Researcher: The target is a DUF4254 domain-containing protein from Streptomyces, with this sequence: MMTSMNPTNVTSGNDELEAAVSHLWREYEQAPFPAGLRGAERADIDLVLLDADIAGCVSTWLSRGGSLDDGRRGVLHRRIADLDRILPVLGATDDAPYWQRLYRLSCLVSGVDRRPTK

The starting design is a 63-residue minibinder: MKSARELAEQAAELVMSAPDVPEEEKQKFVDHILREVDESGGDSEMADHFLEPAVFFIRRYRP

Predicted complex (target, then binder):
Amino acid sequence: MMTSMNPTNVTSGNDELEAAVSHLWREYEQAPFPAGLRGAERADIDLVLLDADIAGCVSTWLSRGGSLDDGRRGVLHRRIADLDRILPVLGATDDAPYWQRLYRLSCLVSGVDRRPTK
Amino acid sequence: MKSARELAEQAAELVMSAPDVPEEEKQKFVDHILREVDESGGDSEMADHFLEPAVFFIRRYRP
């Protein structure tokens, strides 16, 4: 058994990010969509459509080794703003973990720092 | 090579043909694609994006 060594460390931060996103993505894939929310809208945002847009961006980011084109990055920024509007409503429900995980995935992939004060 | 319009139409057709998606939801998806692609100025990678969301959207309505 031989130790494999990187000659540089310039990619180690990206590897940790990819691992974090991949872990959350696996949890996302295994979590059922909240059944009472199919076809539902909050703040004039269709929740299944919001979910699908973000999932498409995250899955593409993973398939490309941690990168997105400008078009998908734009979609993701718009959908983060949508989540900012719906999380106060959905965050007080039993479905909060589903939407909080989706929000975290979005922020990690986009590079937006939306850290809660707690 | 497919144009942005052709890619957007492909994603829309995928959703429109899905038997378990309610008609109102199909229309919302199609309207969303058309708006986003139009506002991007017909960017083909933006249009290509929607093939993945179409799949995820349909899956949410599978029994």
């Amino acid at each position: 058994m031989m130790t494999s060594m990187n000659p540089t460390n310039v990619t180690s931060g990206n590897d940790e990010l990819e691992a974090a996103v991949s872990h959350l993505w696996r949890e996302y894939e295994q979590a059922p969509f909240p059944a009472g929310l199919r076809g539902a809208e909050r703040a004039d945002i269709d929740l299944v459509l919001l979910d699908a847009d973000i999932a498409g961006c995250v899955s593409t980011w993973l398939s490309r080794g941690g990168s997105l084109d400008d078009g998908r990055r734009g979609v993701l920024h718009r959908r983060i703003a949508d989540l900012d509007r719906i999380l106060p409503v959905l965050g007080a429900t039993d479905d909060a973990p589903y939407w909080q995980r989706l929000y975290r995935l979005s922020c990690l992939v986009s590079g937006v720092d939306r850290r809660p004060t707690k | 090579m497919k144009s942005a319009r052709e890619l957007a139409e492909q994603a829309a057709e995928l959703v429109m043909s899905a038997p378990d998606v309610p008609e109102e939801e199909k229309q919302k998806f199609v309207d969303h694609i058309l708006r986003e692609v139009d506002e991007s100025g017909g960017d083909s990678e933006m249009a290509d994006h929607f093939l993945e969301p179409a799949v995820f959207f349909i899956r949410r309505y599978r029994p």

Where does it sit?

Modeller: Its second and third helices cover a mostly helical site. Target V48, L49, A52, A55 and G56 form a nonpolar patch beside acidic D51 and D53, with arginines around the rim. All structures and outcomes here are computed from modelled interfaces, not measured.

Researcher: Can I order H32→S with F57→Y without worrying about losing binding?

Modeller: No, predicted binding drops sharply. Serine loses histidine's hydrogen bonds to target D53 and R79, while tyrosine keeps target V48 and L49 but loses A52. Either mutation could be responsible. The starting design remains the current lead.

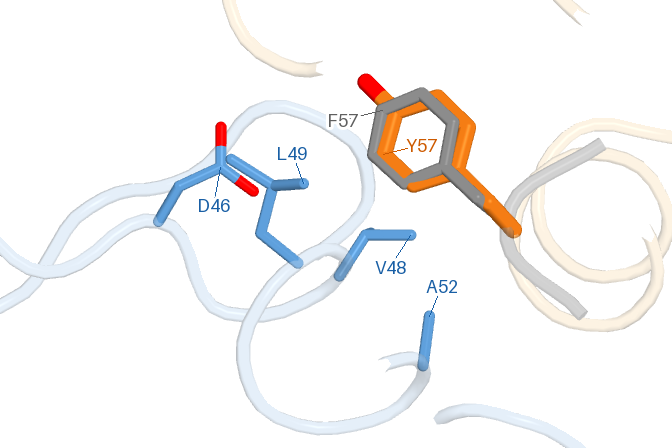
F57→Y near target V48, L49 and A52, with the old side chain gray, the new one orange and target residues blue. Each close-up shows one of several predicted models, with close polar atoms joined by dashes; the text counts only contacts that most of the models share.

Researcher: Suppose E25→F, F57→R and Y61→I were introduced. What would happen to binding?

Modeller: It is predicted to weaken greatly. The variant has no reliable placement, so contacts cannot explain why. Putting a charge where binder F57 meets a nonpolar patch is one plausible cause.

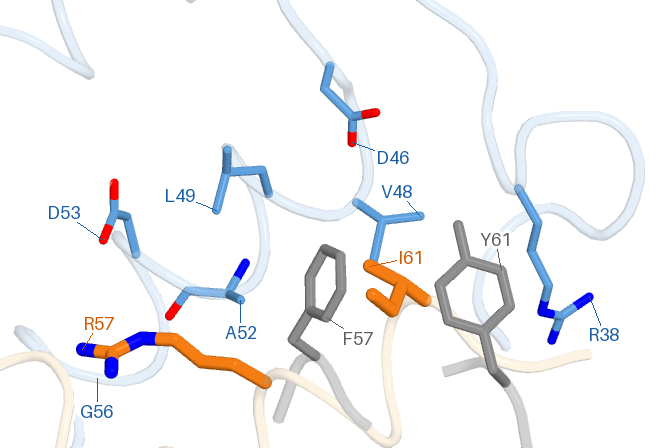
F57→R and Y61→I, laid onto the earlier design's pose near target R38, V48, L49 and A52.

Researcher: True or false: F57→Y with Y61→W would boost affinity.

Modeller: False; predicted affinity goes down. Binder Y57 keeps phenylalanine's partners, but W61 loses the contact with target V48 and the hydrogen bond to the target G39 backbone, which may account for the decline.

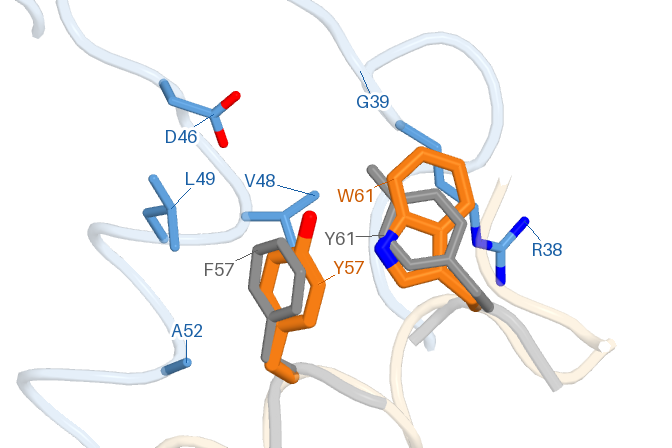
F57→Y and Y61→W beside target R38, G39, V48 and L49.

Researcher: Can I safely order E36→N, P53→V and P63→Q?

Modeller: Yes, binding is expected to improve. Binder N36 gives up a salt bridge to target R78, and binder Q63 only grazes target R38. Valine rests on target A52, where proline also met D53 and G56. Nearby, binder E52 gains a hydrogen bond to target T60 and a salt bridge to target R72. Removing a proline may relax the helix, though no mutation is isolated. This variant becomes the current lead.

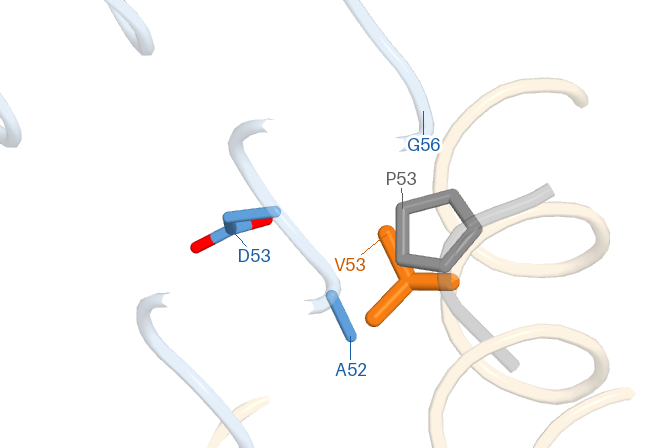
P53→V beside target A52, D53 and G56.

Researcher: Suppose H32→M and H49→W were added. What would happen?

Modeller: Predicted binding weakens greatly. Both replacements keep their neighbours, but each loses a histidine hydrogen bond to target D53. That may leave the carboxylate covered without a polar partner, and tryptophan may be too bulky.

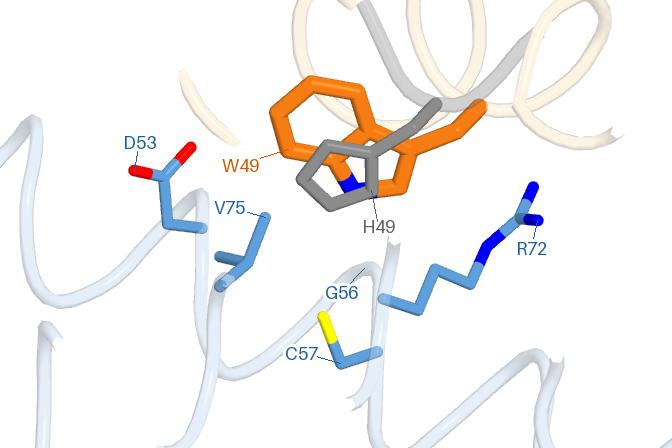
H49→W beside target D53, G56 and R72.

Researcher: True or false: E25→Y, H49→D and V53→I would raise affinity.

Modeller: False; computed affinity falls steeply. Binder Y25 and I53 retain contact with target G39 and A52, respectively. Aspartate forms a salt bridge with target R72 but loses the bond to target D53, while binder E45 and E52 lose their own bridges to that arginine. The acids may be competing.

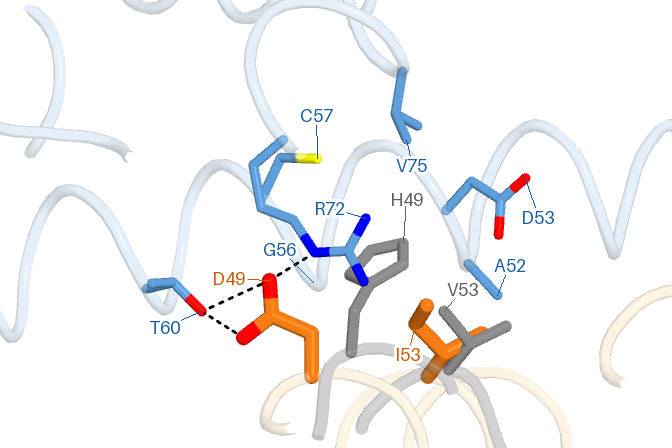
H49→D and V53→I near target A52, D53 and R72.

Researcher: Can I order H49→D, F56→I and F57→Y without losing binding?

Modeller: No, a large loss is predicted. Aspartate again bridges to target R72 and leaves target D53. Isoleucine keeps target A52 and A55 but misses W25, G56 and S59, which the broader phenyl ring reaches. Tyrosine retains target V48 and L49.

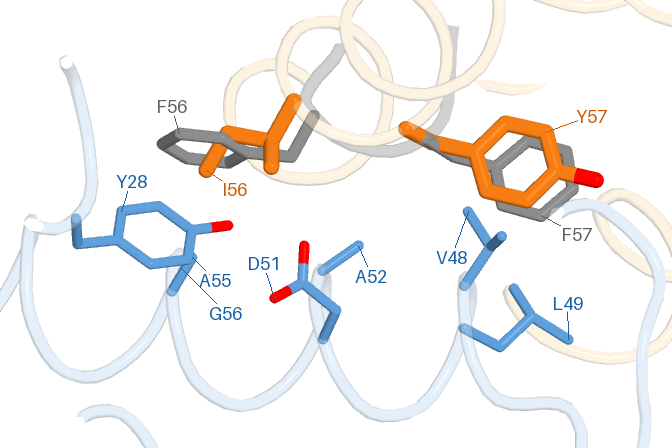
F56→I and F57→Y near target V48, L49, A52 and A55.

Researcher: Suppose the binder carried D48→Y, H49→D and Y61→V. How would it fare?

Modeller: Modelled binding is much weaker. Binder position 48 only brushes target R72 either way, and aspartate again loses target D53. Valine keeps target V48 but gives up tyrosine's contact with target R38 and hydrogen bond to G39, probably for lack of reach and a hydroxyl.

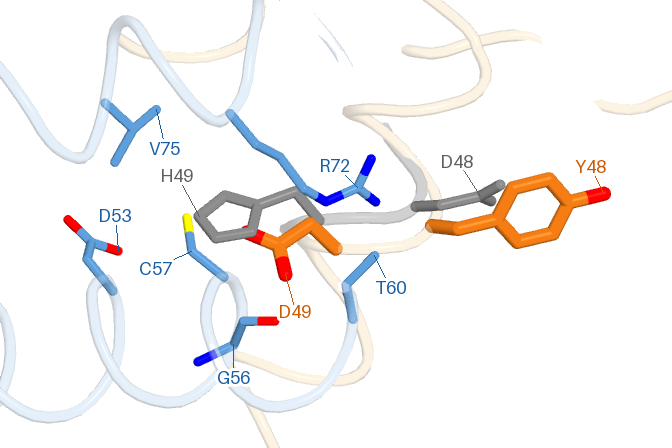
H49→D and D48→Y near target D53, G56 and R72.

Researcher: True or false: L34→F with H49→F would boost affinity.

Modeller: True, predicted affinity goes up. Binder F49 loses the hydrogen bond to target D53 but still lies against D53, G56 and R72, and adds target C57 and V75. Binder F34 makes no lasting target contact, so broader nonpolar packing at 49 is the likelier cause. Both mutations join the current lead.

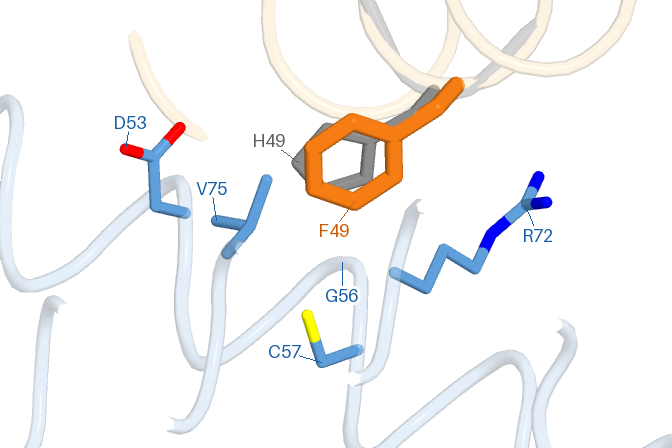
H49→F among target D53, G56, C57, R72 and V75.

Researcher: Can I order M46→Y, D48→E and F56→K without worry?

Modeller: No, predicted binding drops heavily. Tyrosine adds target V75 to methionine's G71 contact, and glutamate stays peripheral. Lysine loses target W25 and S59 and brings a charge onto nonpolar surface, probably the main cost.

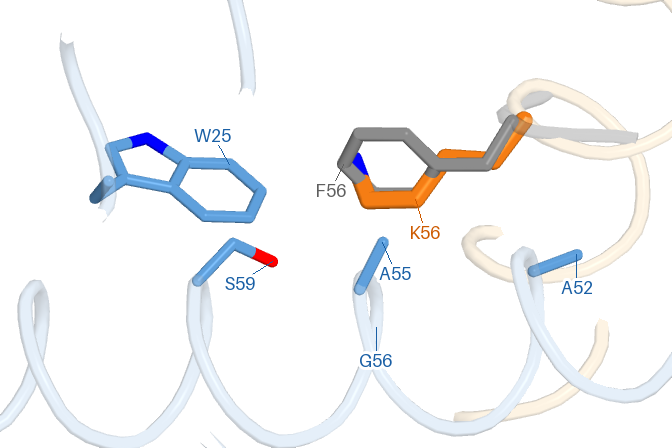
F56→K beside target W25, A52, A55 and S59.

Researcher: Suppose D20→E and H32→S were introduced. What then?

Modeller: Binding is expected to weaken. Binder position 20 lies in a loop without steady target contact. Serine still meets target L49 but seems too short to keep histidine's packing and hydrogen bond with target D53.

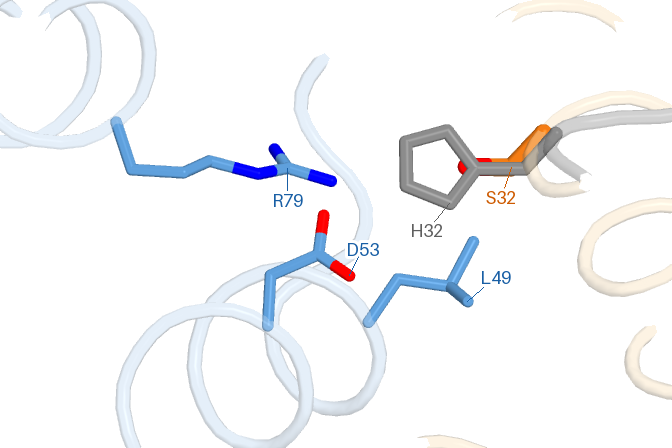
H32→S near target L49, D53 and R79.

Researcher: True or false: Q10→I with D20→E would increase affinity.

Modeller: False; predicted affinity stays about level, and neither is kept. Binder position 10, in the first helix, and position 20 make no steady target contact before or after. That points to H32→S as the previous variant's liability.

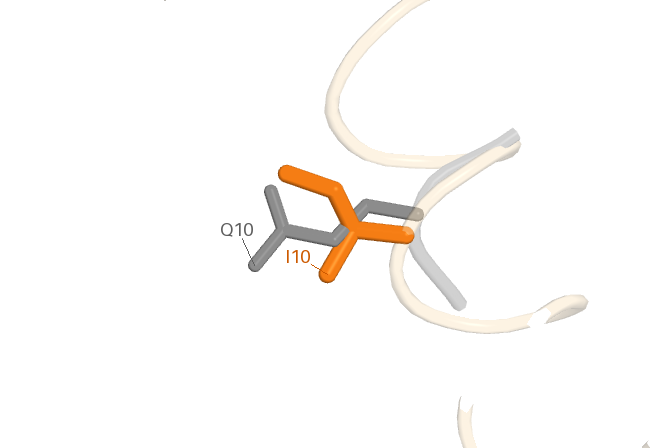
Q10→I, with no target residue close enough to draw.

Researcher: Can I order F49→N with Q63→P without sacrificing binding?

Modeller: Yes, predicted binding holds roughly steady. Asparagine gives up most of the ring's packing but hydrogen-bonds to target R72, and binder M46 regains target V75, which may compensate. Proline loses only a glancing contact with target R38. The current lead is unchanged.

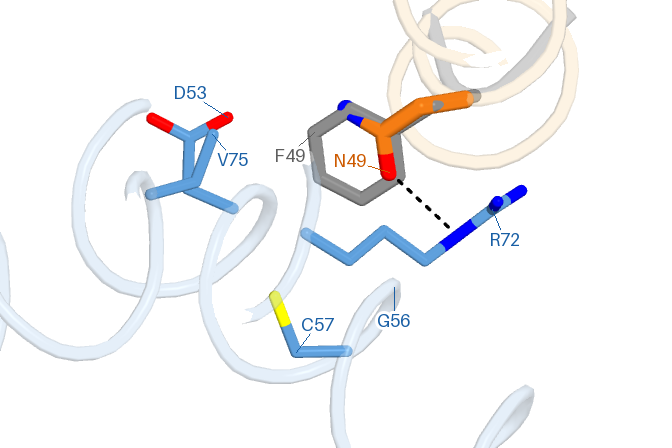
F49→N near target D53, C57, R72 and V75.

Researcher: Suppose V53→M and F56→Y went in. What would binding do?

Modeller: It is predicted to weaken. Methionine adds target L49 to valine's partners and tyrosine keeps all of phenylalanine's, so the local contacts don't explain it. Elsewhere, binder F57 loses target A52 and binder N36 loses its bond to target R78, perhaps reflecting crowding.

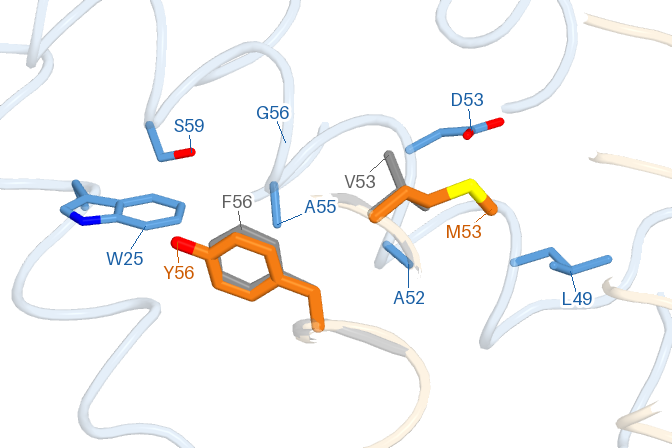
F56→Y and V53→M near target W25, L49, A52 and D53.

Researcher: True or false: F50→I with V53→K would strengthen binding.

Modeller: False; computed affinity falls sharply. Lysine gains a salt bridge to target D53 but leaves A52, and binder H32 no longer lies snugly against that aspartate. Binder F50 hardly reaches the target, so any cost from isoleucine may arise within the binder's fold.

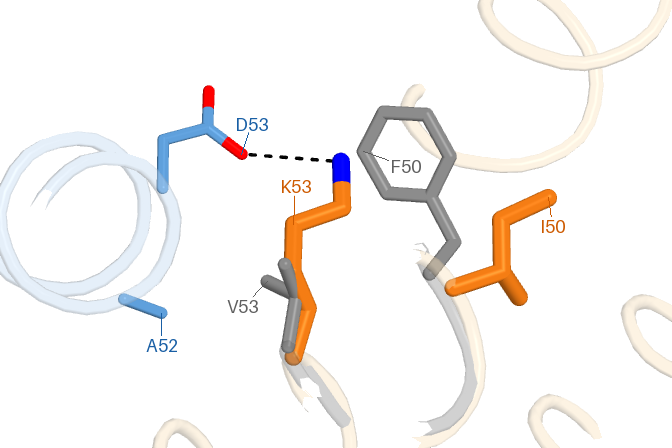
V53→K and F50→I near target A52 and D53.

Researcher: Can I order H32→S, F49→Y and F57→Y and keep binding intact?

Modeller: No, a large drop is predicted. Serine loses target D53. Binder Y49 hydrogen-bonds to that aspartate but loses target G56 and C57, and binder Y57 loses target A52. All three could contribute.

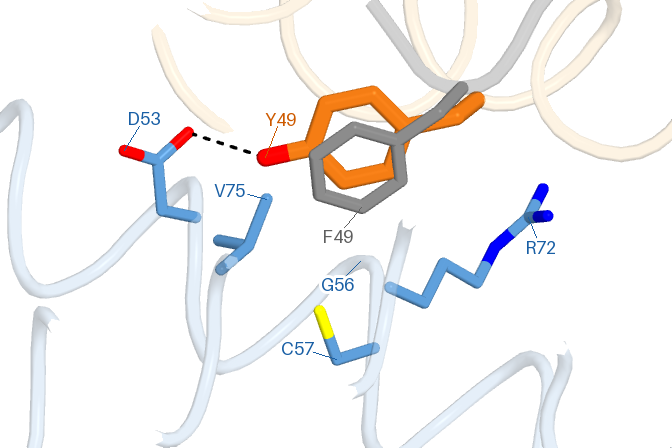
F49→Y beside target D53, G56, C57 and R72.

Researcher: Suppose only H32→S and F49→Y were introduced. What would happen?

Modeller: Predicted binding still weakens greatly, with the same contact changes at both positions. The loss exceeds that of H32→S with D20→E, suggesting tyrosine adds its own cost, perhaps because accommodating its hydroxyl shifts the ring off target G56 and C57.

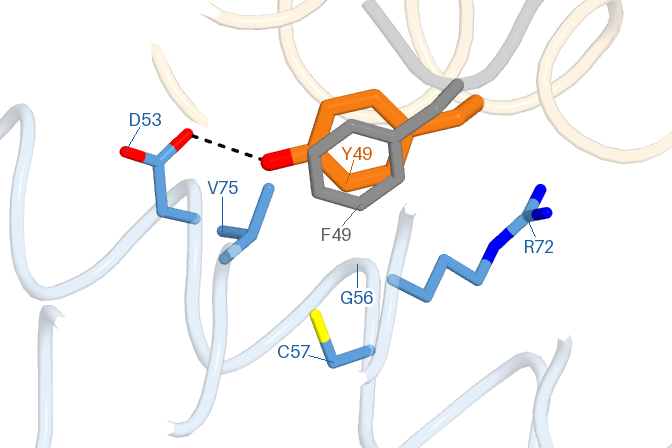
F49→Y with target D53, G56, C57, R72 and V75.

Researcher: True or false: H32→S, S44→P and V53→A would boost affinity.

Modeller: False; predicted affinity goes down. Serine again loses target D53, and the small alanine only skims target A52 and D53, where valine sits closely. Binder position 44 has no stable target contact either way.

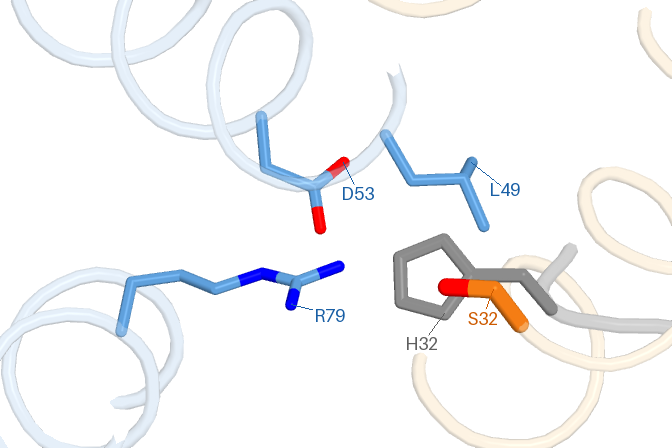
H32→S beside target L49, D53 and R79.

Researcher: Can I order H32→N, F49→P and F50→I without risking binding?

Modeller: No, binding is expected to drop. Asparagine keeps a hydrogen bond to target D53 and adds one to R79, while isoleucine stays marginal. Proline meets target T60 and R72 but loses the ring's other partners. It may also distort the helix, since binder E45 loses its salt bridges to target R64 and R72.

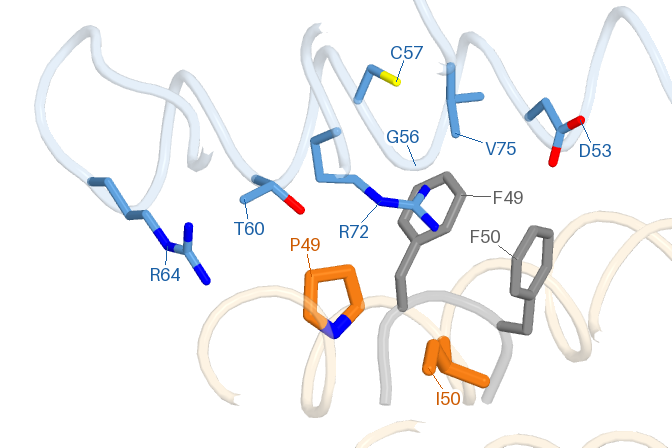
F49→P and F50→I near target D53, T60, R64 and R72.

Researcher: Which design is best overall?

Modeller: The one carrying L34→F, E36→N, H49→F, P53→V and P63→Q, predicted to bind far better than the start, with a confidently modelled interface: MKSARELAEQAAELVMSAPDVPEEEKQKFVDHIFRNVDESGGDSEMADFFLEVAVFFIRRYRQ

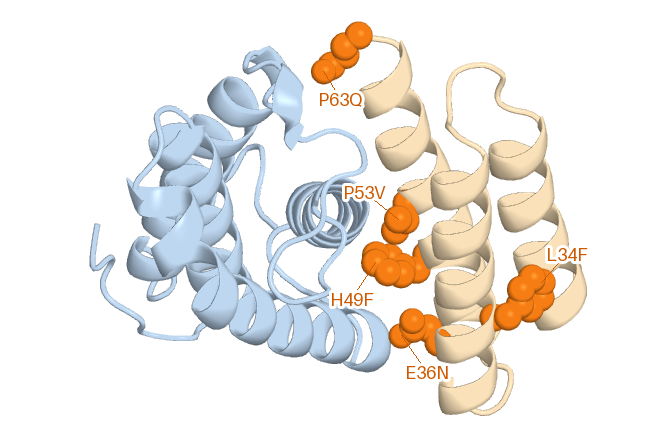
The final complex, with the target pale blue, the binder pale orange and side chains that differ from the start as orange spheres.

Researcher: What does this target want from a binder?

Modeller: The predictions favor a largely nonpolar face on the binder's third helix: F56 against target W25 and A55, F57 over target V48, L49 and A52, and a compact valine at 53. At binder position 49 they favor phenylalanine, although a variant with asparagine does about as well.

Around that face, they favor binder H32 hydrogen-bonding to target D53 and binder Y61 reaching the target G39 backbone. Binder R60 engages target Y28, D51 and Y98, and binder K28, E45 and E52 form salt bridges, though no variant tests those positions.

The predictions disfavor variants with serine at binder position 32; aspartate, tryptophan, tyrosine or proline at 49; lysine, methionine or alanine at 53; or any of the tried replacements for F56, F57 and Y61. Because the mutations come in groups, these individual preferences are inferences. A new salt bridge or hydrogen bond is no assurance of better predicted binding when existing packing or the pairing with target D53 is lost.